Researcher: The target is a winged helix-turn-helix domain-containing protein from Nocardioides sp.

Target sequence: MPTPARTDLPPAVERAIDILGNRVRVAILRSLVVEGPASRSELSARLNLSASLLQAHLRRLTEFGAITQDPAGTRSDHRKRVYHARRKDVDQLLNALVSAFQQ

Starting minibinder: SEALARELRRRGEELARLMYEHGLDALGRDFWGTFTAVMELRDAYATGEVEPDDDPAVAIASFEREAMRLLEQGEREFRRAVARQRRRRGQ

Here is the predicted structure of the unmutated complex.
């Protein structure tokens, strides 16, 4: 498994680096936090990202718990689903990185 | 196809490894983080974990094509970055 040079970092810090160490994922999270909730098509327009690339990153962010979708029981059409940043979880990612400098 | 997916993974792993070996950690994390996200979604369609809007085969092919695009782009970025390193180091 390819990995960069390692130090002994706590698991929470490693997870934050994995999620936030990718420019596209940071851009998605920032857009949802700063510009507000959005459908996949709105995010594609905001960020000028292909549908495929966006879908892959949204799945990863959803699985991590950094974002959520409108309830599945009210909308089945993926184009109508709206994504929200889970602000507490985004803050936790950021705080994990800060903690690496504070001992 | 599964044979194509295996080859795409091999190429992706090799490119990320090369990026890291050359100290291009930011480039490597951007490439690998995107590449693995694409291949994992491809796999989710292939196993039926996620149902696509269209035929599963169309979805799988779409993400395999995206992975190929990422490899081509990553290879170009790698070559440019290595060339920049060699000029700075005088090798």
């Amino acid at each position: 498994m390819p990995t960069p040079a390692r130090t002994d970092l706590p698991p929470a810090v490693e997870r934050a680096i994995d999620i936030l160490g990718n420019r596209v994922r940071v851009a998605i999270l920032r857009s949802l936090v700063v510009e507000g909730p959005a459908s996949r098509s709105e995010l594609s327009a905001r960020l000028n990202l292909s549908a495929s690339l966006l879908q892959a990153h949204l799945r990863r962010l959803t699985e991590f718990g950094a974002i959520t979708q409108d309830p599945a029981g009210t909308r089945s059409d993926h184009r109508k689903r709206v994504y929200h940043a889970r602000r507490k979880d985004v803050d936790q990612l950021l705080n994990a990185l800060v903690s690496a400098f504070q001992q | 196809s599964e044979a194509l997916a295996r080859e795409l993974r091999r190429r992706g792993e090799e490119l990320a490894r090369l990026m890291y070996e050359h100290g291009l950690d930011a480039l490597g994390r951007d490439f690998w983080g995107t590449f693995t996200a694409v291949m994992e979604l491809r796999d989710a369609y292939a196993t039926g974990e996620v149902e696509p809007d269209d035929d599963p085969a169309v979805a799988i092919a779409s993400f395999e094509r995206e992975a190929m695009r990422l490899l081509e782009q990553g290879e170009r970025e790698f070559r440019r970055a290595v060339a920049r390193q060699r000029r700075r180091r005088g090798q």

Modeller: All structures and binding outcomes here are predictions, with no measured affinities behind them.

Researcher: The first design is E66A, in binder helix 3, where the glutamate only grazes target S50, S52 and L53. What happens?

Modeller: It is predicted to bind far worse, with no reliable placement on the target. Such faint contacts don't explain so large a loss. The starting design remains the parent.

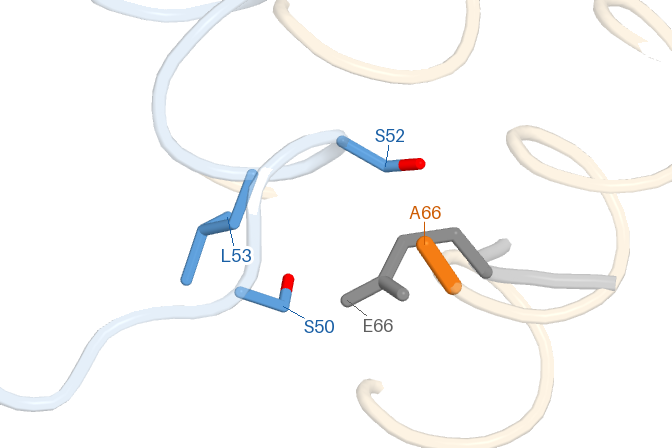
E66A near target S50, S52 and L53, with the old side chain gray, the new one orange and target residues blue. Each close-up shows one of several predicted models, with close polar atoms joined by dashes; some don't hold up in repeat predictions, and the text doesn't count them.

Researcher: What about Y20M, in helix 1? The tyrosine rests against target P2, T3 and P4.

Modeller: The predicted effect is negative, so tyrosine stays. Methionine keeps no lasting contact. An aromatic face probably suits those proline rings better than a flexible chain does.

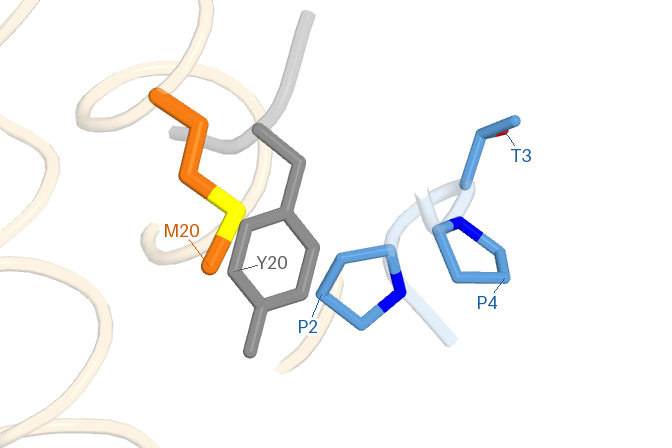
Y20M beside target P2, T3 and P4.

Researcher: G33S changes a helix 2 glycine whose backbone hydrogen-bonds to target R25.

Modeller: This design is predicted to bind better and becomes the parent. Serine keeps that bond and adds one to target N22. Elsewhere, binder E66 gains a hydrogen bond to target S50, while binder T34 loses one to target H57. The added bonds may help, as may replacing glycine within a helix.

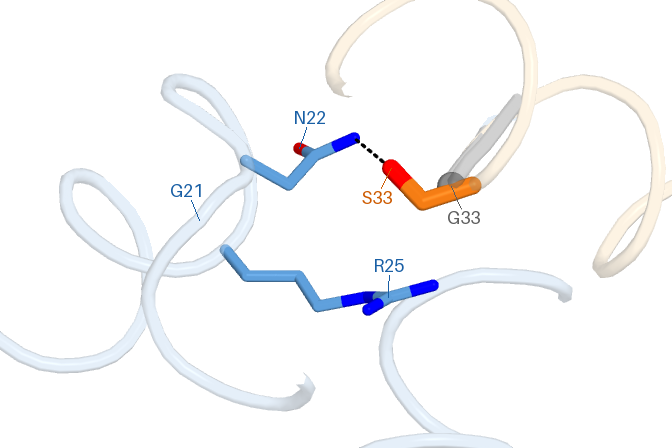
G33S with target G21, N22 and R25.

Researcher: Binder E66 now bonds to target S50 and leans on S52. How does E66I fare?

Modeller: The predicted effect is strongly negative, and no dependable complex emerges, so the swap is dropped. Neither alanine nor isoleucine has a side chain that can hydrogen-bond, suggesting that this serine-rich patch favors a polar partner.

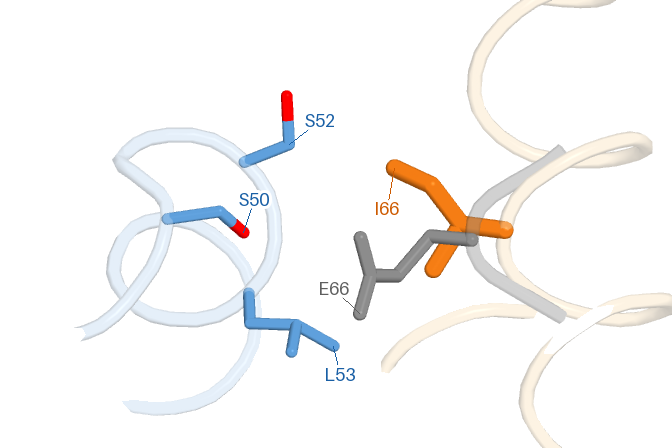
E66I near target S50, S52 and L53.

Researcher: And L41K? This helix 2 leucine lies against target Q55, A56 and R59.

Modeller: Predicted binding is much worse, and the binder's position becomes uncertain. Lysine likely disrupts a hydrophobic contact while bringing positive charge near target R59. Leucine stays.

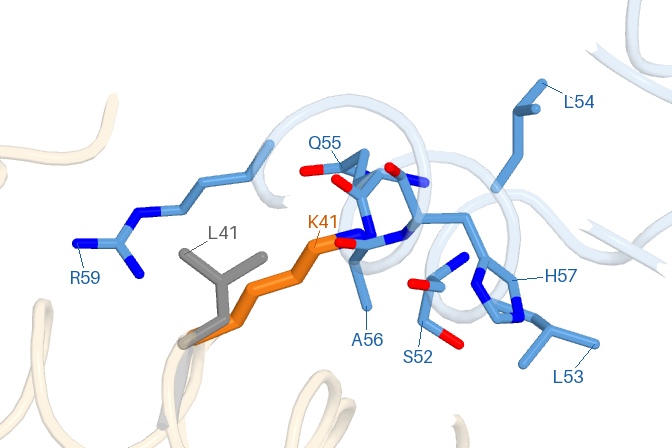
L41K among target residues including Q55, A56 and R59.

Researcher: E40D shortens a helix 2 acid that forms a salt bridge with target R60.

Modeller: The predicted effect is positive, making this the parent. Aspartate keeps the bridge and also nestles against R60, so the shorter chain may hold the arginine more snugly. Binder D53 also gains a salt bridge to target R40 and packing against H78.

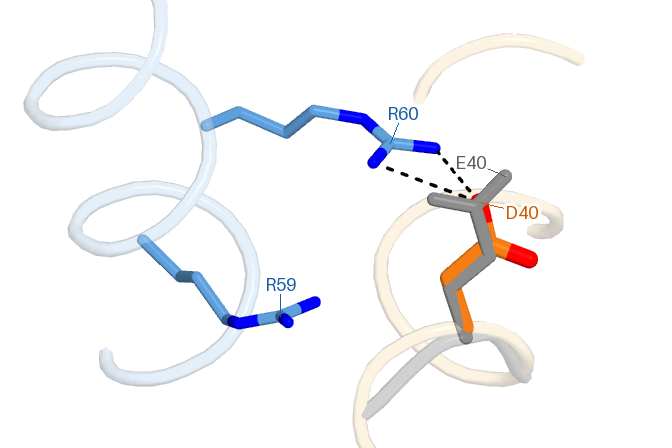
E40D beside target R59 and R60.

Researcher: F63L replaces a helix 3 ring that contacts target S52 and Q55.

Modeller: Predicted binding is about the same, and the parent stands. Leucine retains only the S52 contact, while binder E66 picks up target L53. The ring appears dispensable.

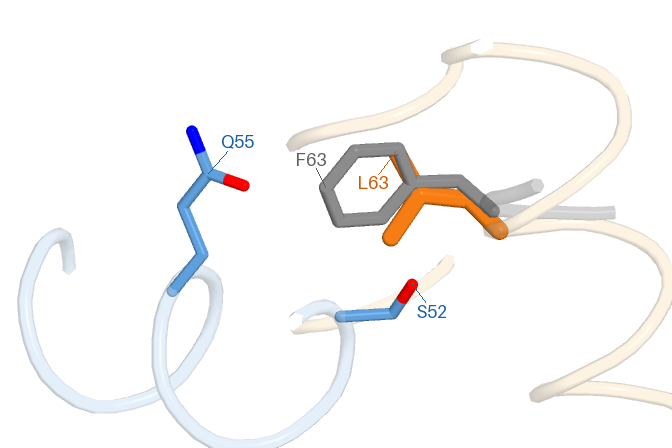
F63L with target S52 and Q55.

Researcher: What does D54P do? That binder loop residue has no consistent contact with the target.

Modeller: The predicted effect is neutral, so it isn't kept. Proline makes no contact either. Neighbouring binder D53 loses its links to target R40 and H78, which suggests they contribute little.

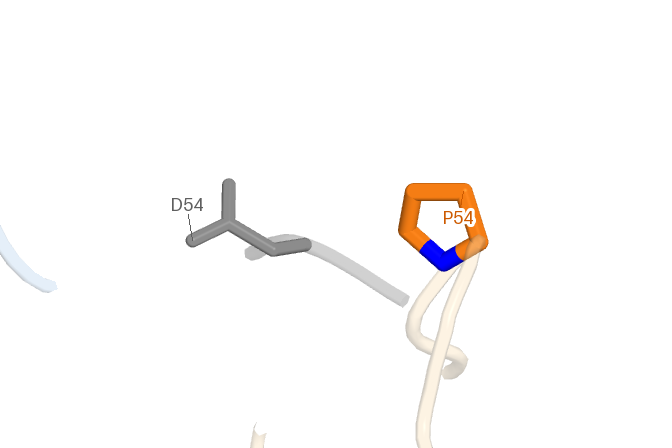
D54P, with no target residue close enough to be drawn.

Researcher: Next is L18R/D30N/T34D. L18, in helix 1, is off the interface. In helix 2, D30 bonds through its backbone to target N22 and meets R23 through a salt bridge, packing and a bond to its backbone. T34 hydrogen-bonds to target N22 and touches H57.

Modeller: The combination is predicted to bind better, and all three swaps enter the parent. Binder R18 stays off the interface. N30 gives up the salt bridge and the N22 bond but keeps the other R23 contacts. D34 hydrogen-bonds to both target N22 and H57 and touches L53, which binder V38 and E66 now reach too. Binder S33 loses its bond to target R25. The network around D34 may help, but no single swap can take the credit.

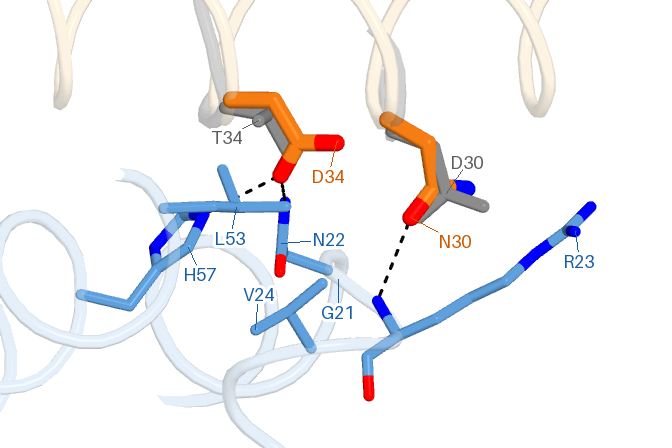
T34D and D30N among target residues including N22, R23, L53 and H57.

Researcher: Binder N30 sits against target R23 and bonds to its backbone. What about N30L?

Modeller: Here the predicted effect is negative, and asparagine stays. Leucine merely brushes target G21, N22 and R23. It is similar in size but lacks the amide, so the lost hydrogen bond is the likely cause.

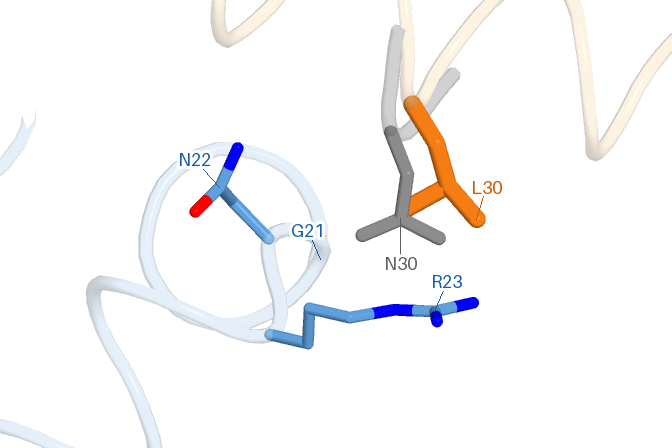
N30L beside target G21, N22 and R23.

Researcher: Consider E13K/L41I/F63Y. E13, in helix 1, skims target M1; L41 contacts target Q55 and R59; F63 contacts target S52 and Q55.

Modeller: That design is predicted to bind worse and is set aside. K13 loses touch with the target, I41 keeps leucine's contacts and adds target A56, and Y63 holds only target S52. Binder Y20 also slips off target T3 and P4. That could matter, though the swaps can't be judged separately.

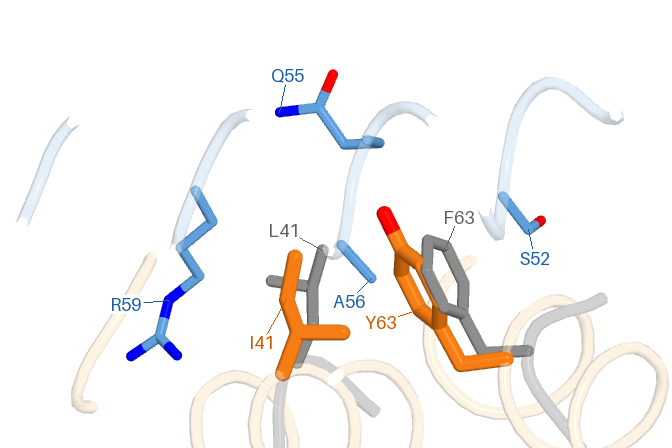
L41I and F63Y with target S52, Q55, A56 and R59.

Researcher: Y20L puts a branched side chain where the ring covers target P2, T3 and P4.

Modeller: Predicted binding is worse, so the parent is unchanged. Leucine reaches only P2, and binder N30 loses its bond to target R23. Together with methionine, this suggests that hydrophobicity alone can't replace tyrosine's broad face.

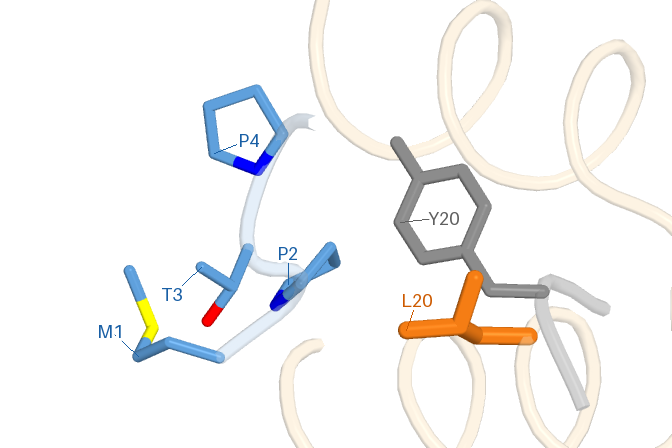
Y20L beside target M1, P2, T3 and P4.

Researcher: D40N removes the charge from the aspartate that packs and pairs with target R60.

Modeller: The swap has a negative predicted effect and is dropped. Asparagine holds no stable contact, and binder T36 and A37 also let go of R60. Since the shape hardly changes, charge probably anchors this arginine.

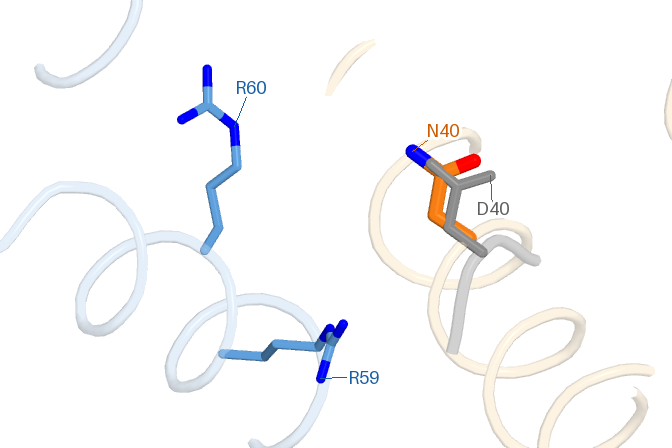
D40N beside target R59 and R60.

Researcher: How about S33Q/D53E/F63I? S33 bonds to and rests on target N22, loop residue D53 pairs with target R40, and F63 lies against target S52 and Q55.

Modeller: Predicted binding is essentially unchanged, so none is adopted. Q33 keeps the N22 contacts and adds a bond to the backbone of target D18. E53 keeps the bridge and touches target H78. I63 scarcely reaches target S52, and binder Y45 loses its hydrogen bond to target Q55. Gains and losses may cancel.

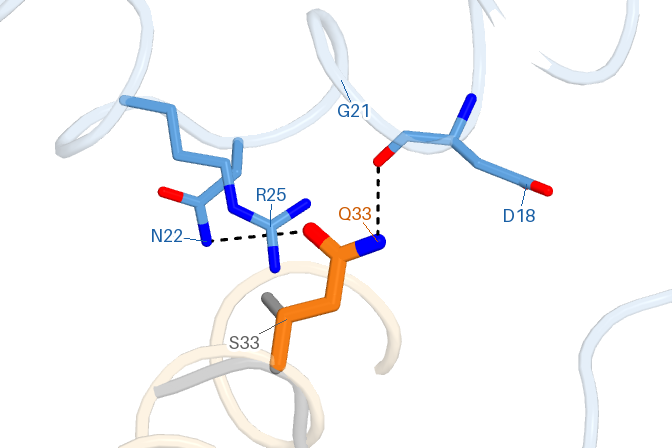
S33Q with target D18, G21, N22 and R25.

Researcher: In E13A/E49P/D53E, E13 grazes target M1, while loop residues E49 and D53 form salt bridges with target R59 and R40, respectively.

Modeller: The predicted effect is neutral, and the parent stays. A13 and P49 make no lasting contacts. E53 trades the R40 bridge for hydrogen bonds and packing with target H78, close to the like-charged D77. Binder E51 gains a bridge to target R81, so the loop seems able to find alternative partners.

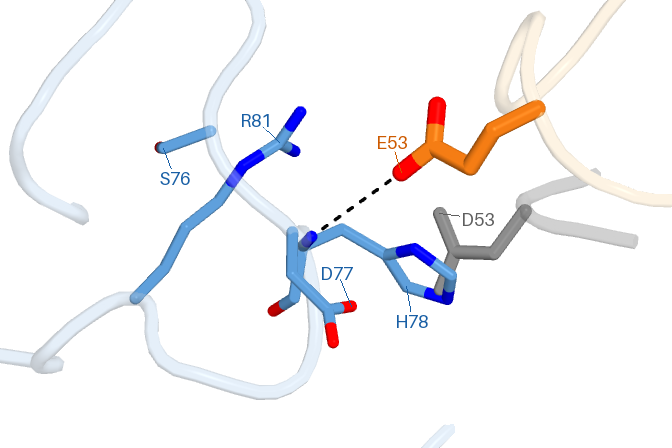
D53E near target S76, D77, H78 and R81.

Researcher: And S33Y/A37E/D53Y? S33 bonds to target N22, A37 in helix 2 fits against target A56 and R60, and D53 pairs with target R40.

Modeller: It is predicted to bind far worse, with no credible docked arrangement, and is discarded. Larger side chains at 33 and 37 may crowd the helix off the target, but no one swap can be blamed.

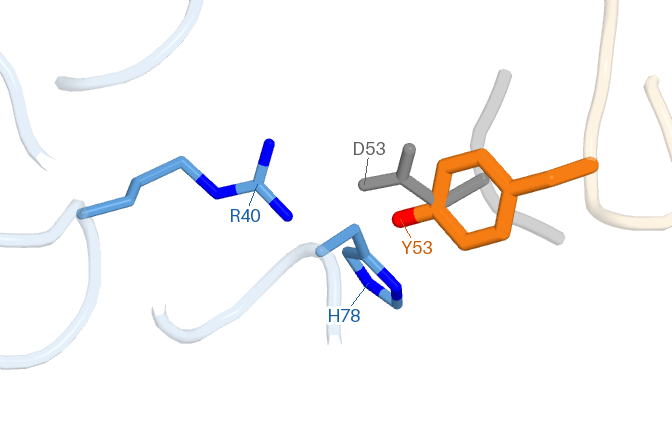
D53Y near target R40 and H78.

Researcher: Which design is best overall?

Modeller: The one carrying L18R/D30N/G33S/T34D/E40D. It is predicted to bind far better than the start, with a confidently modelled interface.

Final sequence: SEALARELRRRGEELARRMYEHGLDALGRNFWSDFTAVMDLRDAYATGEVEPDDDPAVAIASFEREAMRLLEQGEREFRRAVARQRRRRGQ

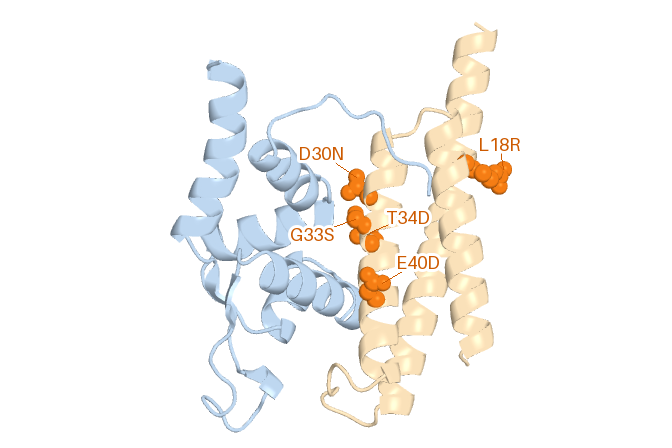
The final complex, with the target pale blue, the binder pale orange and side chains that differ from the start as orange spheres.

Researcher: What does this target want from a binder?

Modeller: The predictions favor a helix 2 that offers hydrogen-bonding side chains at 30, 33 and 34 to target R23, N22 and H57. They also favor a short acid at 40 for target R60, and leucine at 41 against target Q55 and R59. On either side, tyrosine at 20 covers the target's N-terminal prolines, and glutamate at 66 meets target S50, S52 and L53. Position 63 and the loop around 49 to 54 look more forgiving.

The predictions argue against nonpolar side chains at 30 or 66, aliphatic replacements at 20, a neutral amide at 40 and positive charge at 41. Enlarging 33 and 37 together also looks risky, though that evidence comes only from a combined design.